Target, an FkbM family methyltransferase from an unclassified Frigidibacter (possibly a single domain of it): MRLTRLARLLGRQGSVRIRFSQYGEDTIIRKLFNRKEGFYVDVGAHHPFRQSNTAYLWCLGWNGVNVDANPKCIEIFRKVRTGDTNIWSAIVSEAVAARQTHVDLYTARDLDLSATVSADLAGERGARTVTSVPCTTLKRILADHAAGAPDGVDFLNIDIEGLDEAAVEDIADWPVRPKVIALETYAPTIPEVLTTGIHERLTGAGYDYRYQIGLTSVYVLKGFAPSG

Starting minibinder: SYEVITLPGDGEVTDSDLIDIFGENVDIAWMTVEDESGKEINIAFVFKEEDGEIPLYVVIISKKNKLYIFSEDYDDDEFPKDLVLNLV

Computed backbone of the complex, before any changes:
């Protein structure tokens, strides 16, 4: 069975409550775009269905770019998201990318989709395997795979487990300005989100902090208005 | 082709039931679909690591204990029509 046909069949049936995100982030993100199909970039995409902020959008006809450092995650994305660009890479800072082309990925078992590039987090998780994986910057991903999108990037999702600030470090130099950015801040309270380096960078780049949904902070580009 | 399995009992199908069917080296993701009548259909996406590959199986659950199991190479000339009708 082709999964694209299953998703289209479900969409043609009309009213469907589909839940992929952990806290309903995907539903809130969908409402910002007023029924328009869009283009997403999903960094640390992890799984094409489980707890995905893009799976619902994909079912509705969105397409985009999916990036993950775990090659097994990208293998399953390539089976499911056949119309998307699926990229095997870690996302790192400009400083790291200037020094090296690869980083270490730590995994705990053969089919382990919760891998990390942080040696400290790997120790906490009992990681048993180290694999060298390619790395790049989010700026480079946007330039190579997203800058040509005819209506730009509508939704950028970032979830790379404590490395999210490194991913947006170069936001001032991005070739496109995503209309909506979702990322995890790991701040325990909303007031503490406002004191993070992520918040400072995004607001300095022209974004308003709009929603907090579980651990996910959602920022909206100033001047973005849903168009019908 | 697809397989049809009927599990014993009247409870909802769990990860443990799917592990018994597919083995322990799997990743399982659930999707719930609610049709216009408010009826819920549960779908499991099962990724199983086999011989350096990760084939996908799609499991559609009917009547709590009846499982329709599709492999990724399923010929899509024919889809069980009773499953499609349950989604309208």
């Amino acid at each position: 069975m082709r999964l694209t046909r299953l998703a289209r069949l479900l969409g043609r049936q009309g009213s469907v409550r589909i839940r992929f995100s952990q806290y309903g982030e995907d539903t809130i993100i969908r409402k910002l775009f007023n029924r328009k199909e869009g283009f997403y970039v999903d960094v640390g995409a992890h799984h094409p269905f489980r707890q995905s902020n893009t799976a619902y959008l994909w079912c509705l006809g969105w397409n985009g770019v999916n990036v993950d450092a775990n090659p097994k995650c990208i293998e399953i994305f390539r089976k499911v998201r056949t119309g998307d660009t699926n990229i095997w890479s870690a996302i790192v800072s400009e400083a790291v990318a200037a020094r090296q082309t690869h980083v270490d990925l730590y995994t705990a078992r053969d089919l382990d989709l919760s891998a990390t590039v942080s040696a400290d987090l790997a120790g906490e998780r009992g990681a048993r395997t180290v694999t060298s994986v390619p790395c790049t910057t989010l700026k480079r991903i946007l330039a190579d795979h997203a800058a040509g999108a005819p209506d730009g990037v509508d939704f950028l999702n970032i979830d790379i487990e404590g490395l999210d600030e490194a991913a947006v470090e170069d936001i001032a130099d991005w070739p496109v300005r995503p209309k909506v950015i979702a990322l995890e801040t790991y701040a325990p309270t909303i007031p503490e989100v406002l004191t993070t380096g992520i918040h400072e960078r995004l607001t300095g780049a022209g974004y308003d902090y709009r929603y907090q949904i579980g651990l996910t902070s959602v920022y909206v580009l100033k001047g973005f208005a849903p168009s019908g | 082709s697809y397989e049809v399995i009927t599990l014993p009992g009247d409870g909802e199908v769990t990860d443990s039931d799917l592990i018994d069917i597919f083995g322990e080296n799997v990743d399982i993701a659930w999707m719930t679909v609610e049709d216009e009548s408010g009826k819920e259909i549960n779908i499991a996406f099962v990724f199983k690591e086999e011989d350096g590959e990760i084939p996908l199986y799609v499991v559609i659950i009917s009547k709590k204990n009846k499982l329709y199991i599709f492999s990724e190479d399923y010929d899509d000339d024919e889809f069980p029509k009773d499953l499609v009708l349950n989604l309208v």

Every structure and outcome described here came from computation, and none was measured in a laboratory.

## Round 1: F47Y

The F47Y variant was predicted to bind far more weakly than the baseline, which was the starting design. Binder F47, on strand 2's neighbor, strand 3, had rested against the target's H47, I76 and V80. With tyrosine there, the binder could not be placed reliably on the target. Tyrosine adds only a hydroxyl, so the site may have lacked either room for that group or a partner to hydrogen bond with it.

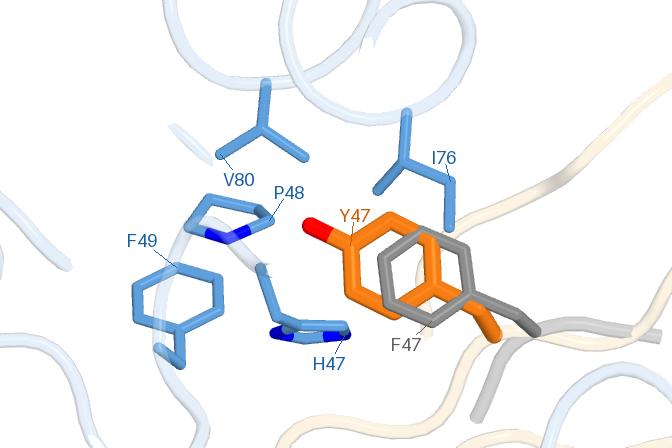
F47Y beside target H47, P48, F49, I76 and V80, with the old side chain in gray, the new one in orange and target residues in blue. Each close-up shows one of several predicted models, with close polar atoms joined by dashes; only those that persist from model to model count as bonds in the text.

## Round 2: L87N

For predicted binding, L87N was strongly detrimental. Binder L87, on helix 2 near the C-terminus, had lain against target L10 and Q13, and the variant yielded no trustworthy complex. Asparagine holds a polar amide close to the backbone and tends to destabilize helices, either of which might have unsettled this end of the binder.

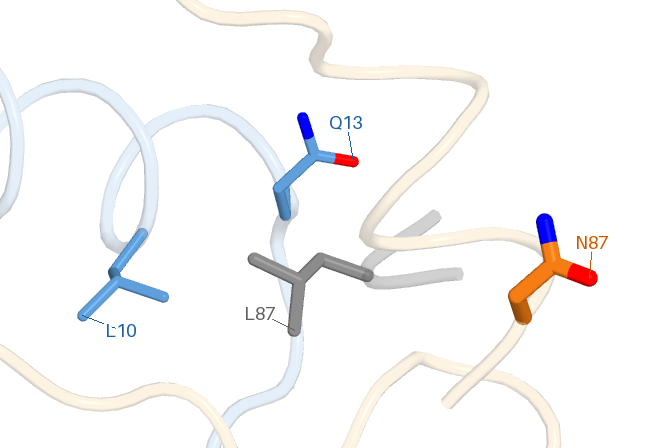
L87N, overlaid on the earlier design's pose, with target L10 and Q13.

## Round 3: E36R

The binding outlook for E36R was likely neutral. Binder E36, in the loop after strand 2, had only grazed target S15, and arginine found no lasting partner. A backbone hydrogen bond from binder V88 to target Q13 disappeared at no evident cost. Since reversing the charge mattered so little, the negative charge was probably unimportant here. The baseline stayed as it was.

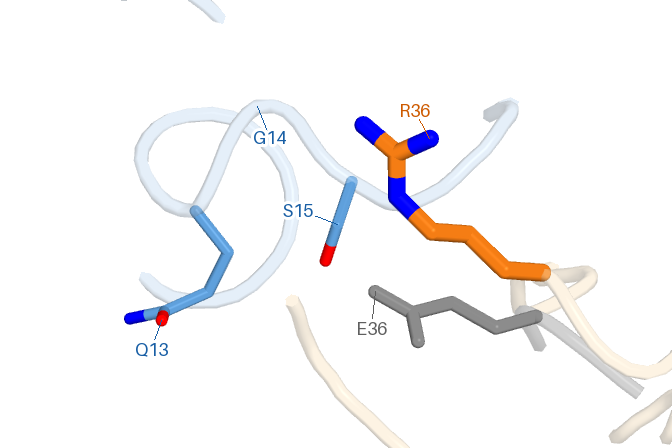
E36R near target Q13, G14 and S15.

## Round 4: D35S

With D35S applied, the hold on the target was expected to weaken greatly. Binder D35, on strand 2, had made only slight contact with target S15, yet the serine variant had no dependable placement. So faint a contact does not explain the loss. The aspartate may instead have helped shape the adjoining loop of the binder.

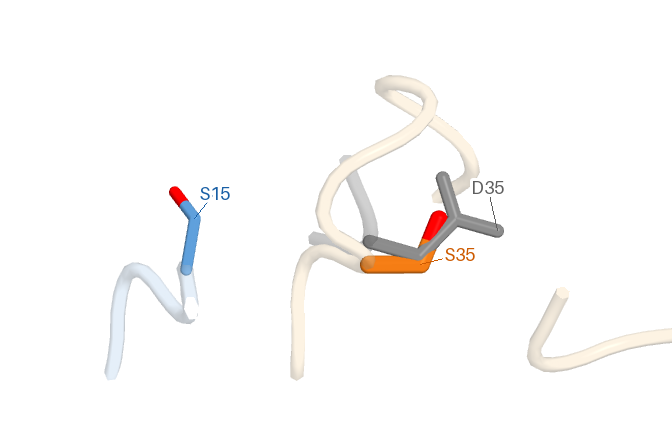
D35S, superimposed on the earlier design's pose, with target S15.

## Round 5: E36S

E36S was flagged as a possible affinity loss. Serine did not maintain the loop residue's light touch on target S15, and the binder shifted. The salt bridge from binder E49 to target K72 broke, and binder L87 and V88 both let go of target Q13.

Neither serine nor arginine engaged the target steadily from position 36, but only serine was penalized. A long, charged side chain of either sign may have suited this loop better than a short one.

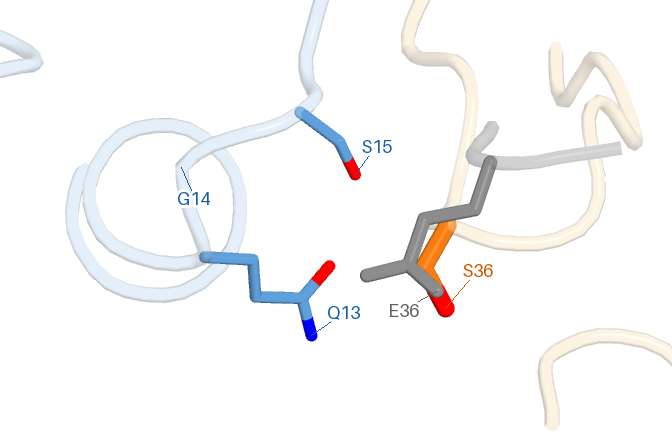
E36S alongside target Q13, G14 and S15.

## Round 6: M31D

Against the baseline, the M31D variant was modelled as a much weaker binder. Binder M31, on strand 2, had nestled among target L10, I18 and F20, and no credible complex emerged with aspartate. A flexible, nonpolar methionine suits such a greasy patch. Aspartate would cover less of it and would have to shed water from its charge, which probably accounted for the result.

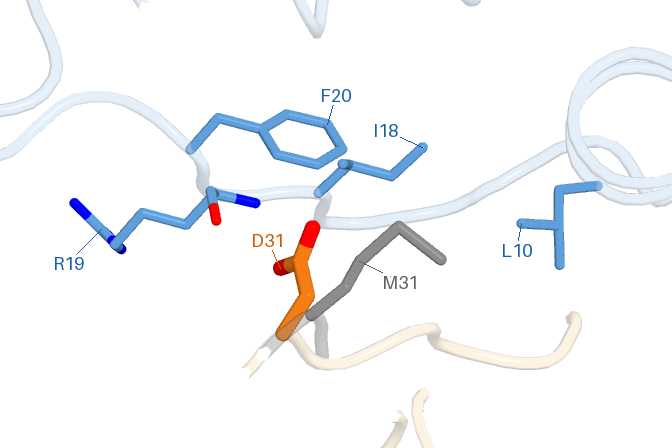
M31D, placed on the earlier design's pose, with target L10, I18, R19 and F20.

## Round 7: E72L

E72L was computed to be highly detrimental to binding. Binder E72, in the loop after strand 5, had formed a salt bridge with target K79. Leucine cannot pair with a lysine's charge, and the variant's position on the target became uncertain. Losing the ion pair was a plausible cause, although a greasy side chain might also have disturbed the loop.

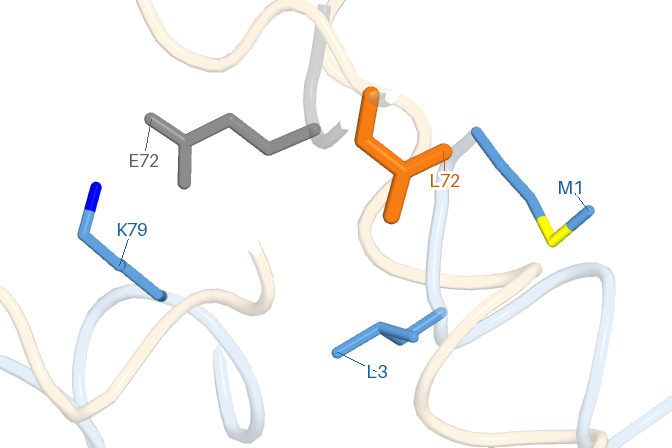
E72L, overlaid on the earlier design's pose, with target M1, L3 and K79.

## Round 8: D27S

The predicted outlook for D27S was sharply negative. Binder D27, on strand 2, had hydrogen bonded to target H47, formed a salt bridge with R50 and leaned against L113. Serine preserved only the bond to H47.

Elsewhere, binder A29 reached target F49, binder M31 reached target A7, and binder I54 gained a backbone hydrogen bond to target K79, while binder L87 and V88 lost target Q13. The gains did not compensate. This suggested that hydrogen bonding alone was insufficient at position 27, and that the charge facing target R50 mattered.

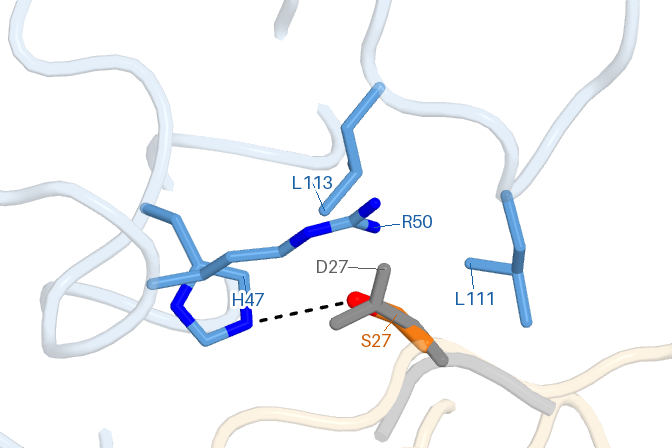
D27S with target H47, R50, L111 and L113.

## Round 9: L87Q

When L87Q was applied, predicted binding persisted about unchanged. Glutamine stayed against target Q13 but gave up leucine's contact with L10. Binder V88 lost its hydrogen bond to Q13, while binder E34 gained a backbone-to-backbone bond with target R17. The substitution was not carried forward.

This round refined the lesson of L87N, because a polar amide was evidently acceptable here. Glutamine is longer than asparagine and, like leucine, comfortable in a helix, so reach or helix stability probably counted more than greasiness.

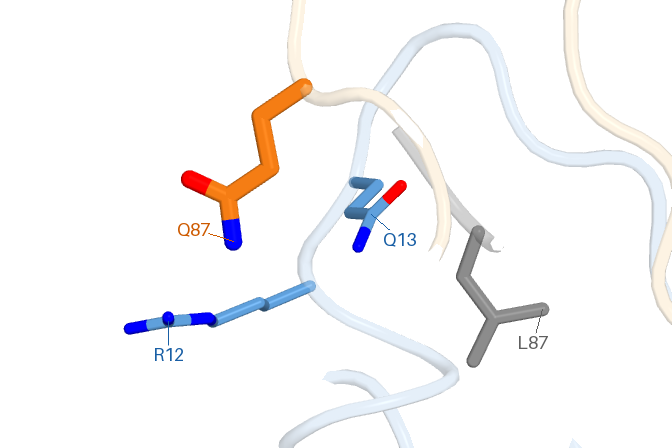
L87Q, with the old binder laid onto the new pose, near target R12 and Q13.

## Round 10: F47E

F47E raised a flag for a large predicted affinity loss. Glutamate replaced the binder's strand 3 ring that had met target H47, I76 and V80, and the complex could no longer be modelled with confidence. A carboxylate is a poor neighbor for isoleucine and valine. Together with F47Y, this suggested that the site disfavored polar groups, even on an aromatic ring.

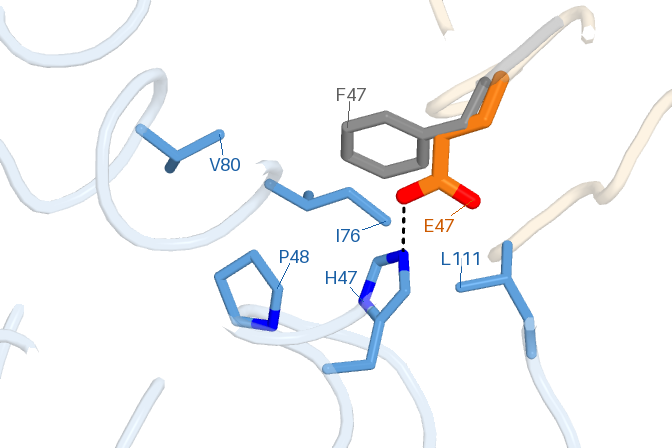
F47E among target H47, P48, I76, V80 and L111.

## Round 11: V33L

The V33L variant was expected to bind far less tightly than the baseline. Binder V33, on strand 2, had sat against target V16, and the leucine variant found no convincing arrangement on the target. Both side chains are nonpolar, which pointed to shape. Valine branches close to the backbone and favors strands, whereas the longer leucine may have crowded the interface.

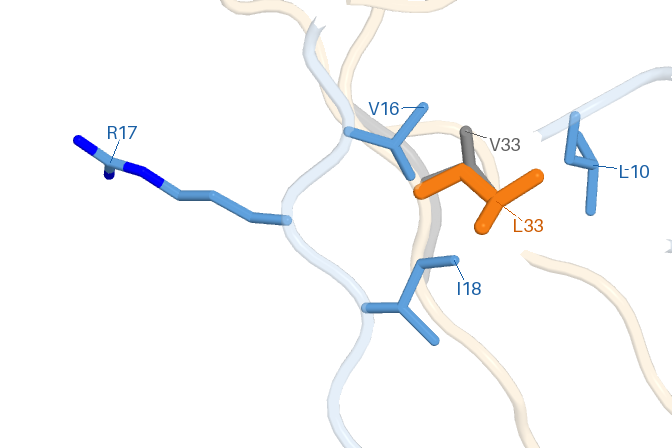
V33L, superimposed on the earlier design's pose, with target L10, V16, R17 and I18.

## Round 12: P55K

For binding to the target, P55K was predicted to be beneficial. Binder P55, on strand 4, had merely brushed target K79, and lysine made no persistent contact. The gains lay on strand 2, where binder M31 reached target A7 and binder T32 settled against target R19, their backbones joined by a hydrogen bond. Binder L87 and V88 lost their contacts with target Q13.

The benefit was therefore probably indirect. Proline lacks a backbone amide hydrogen and fits poorly in most strands, so replacing it may have let the binder's sheet meet the target's strand more neatly. The P55K variant became the baseline.

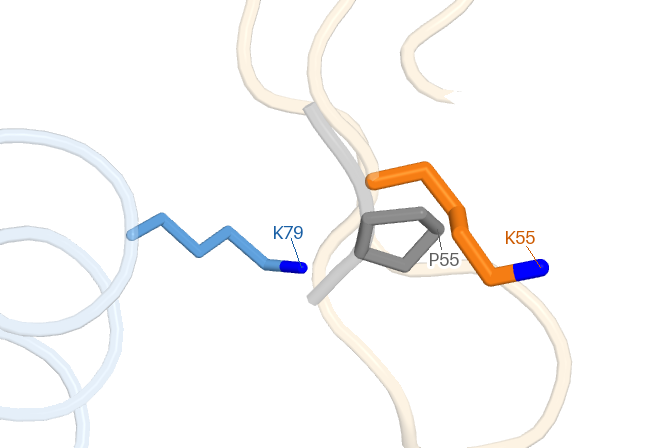
P55K next to target K79.

## Round 13: N25L

On the P55K baseline, N25L had a strongly negative binding outlook. Binder N25, in the loop before strand 2, had skimmed target L111. Leucine did not turn this into a stable hydrophobic contact, and the salt bridge from binder E49 to target K72 was lost. Asparagine often supports tight turns, so the substitution may have distorted the loop, though the contacts alone left the size of the loss unexplained.

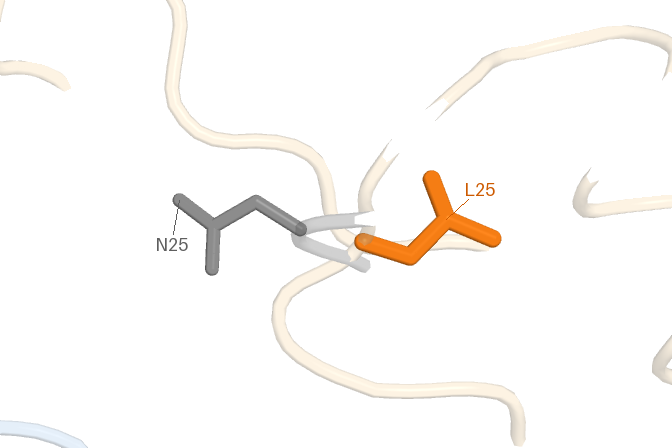
N25L, with the old binder laid onto the new pose and no target residue close enough to be drawn.

## Round 14: E53W

Once E53W was applied, the modelled interaction weakened severely. Binder E53, on strand 4, had been in marginal contact with target E75, and the tryptophan variant could not be positioned with any certainty. Removing one of two nearby negative charges brought no net benefit. The contacts gave no clear reason, but a bulky ring may have been hard to accommodate beside binder I54, which lay against the target's helix.

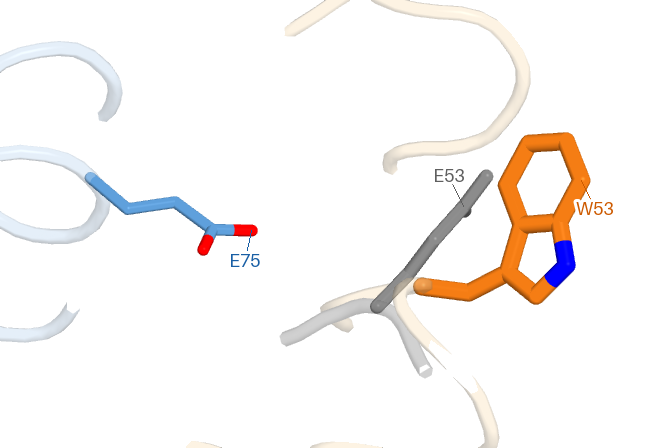
E53W, placed on the earlier design's pose, with target E75.

## Round 15: D77P

D77P was flagged as a possible affinity gain. Binder D77, in the loop before helix 2, had lightly touched target R2 and L9, and proline retained only the touch on L9. No new contact explained the improvement. Proline restricts the backbone and may have held the loop in a useful shape, in contrast to its apparent effect in strand 4. D77P joined P55K in the baseline.

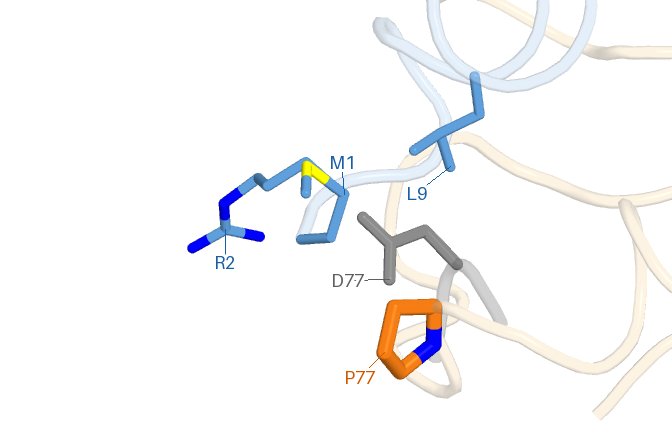
D77P near target M1, R2 and L9.

## Round 16: F70L

Compared with the P55K/D77P baseline, the F70L variant was predicted to bind much more weakly. Binder F70, on strand 5, had rested on target L3. Leucine met target L6 instead, and the binder moved.

In the new position, binder D15 formed a salt bridge with target R50, binder D27 pressed against target H47, and binder E36 hydrogen bonded to the backbone of target S15. However, binder M31 lost target A7, binder F45 lost target F49, and the salt bridge from binder E34 to target R19 broke. The broad phenyl ring may have been needed to keep the two surfaces in register.

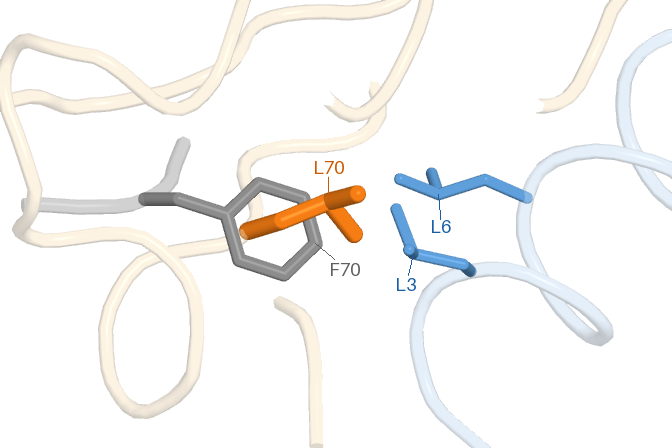
F70L with target L3 and L6.

## The final design

The best design carried P55K/D77P. It had a confidently modelled interface and was predicted to bind far better than the start.

Final sequence: SYEVITLPGDGEVTDSDLIDIFGENVDIAWMTVEDESGKEINIAFVFKEEDGEIKLYVVIISKKNKLYIFSEDYDDPEFPKDLVLNLV

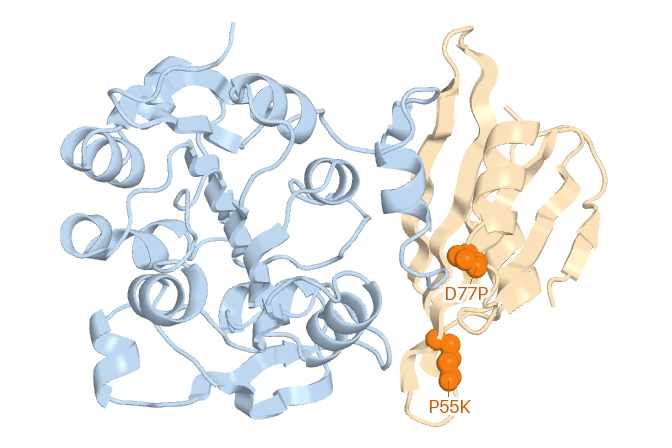
The whole final complex, with the target in pale blue, the binder in pale orange and side chains that differ from the start as orange spheres.

## What the predictions favored

The predictions favored a binder sheet with closely fitted nonpolar side chains. These were phenylalanine at 47 against target H47, F49, I76 and V80, methionine at 31 against target A7, I18 and F20, compact valine at 33 against target V16, and phenylalanine at 70 against target L3. Polar groups at binder positions 31 and 47 were disfavored, as was leucine at 33 or 70.

Acidic binder residues answered the target's positive charges, with D27 facing R50 and E72 facing K79. In the final model, binder E49 also paired with target K72, binder E34 with target R17 and R19, and binder E40 with target R19. The backbones of binder T32 and E34 bonded to the target's strand, and binder helix 2 covered target L6, L10 and Q13, though none of these further contacts was tested directly.

Around this core, the predictions favored lysine over proline at strand position 55 and proline at loop position 77, probably for their effects on the binder's shape. They also favored keeping binder N25, D35 and E53, and avoiding short polar side chains at 36 and 87. A residue that scarcely met the target was not necessarily free to change.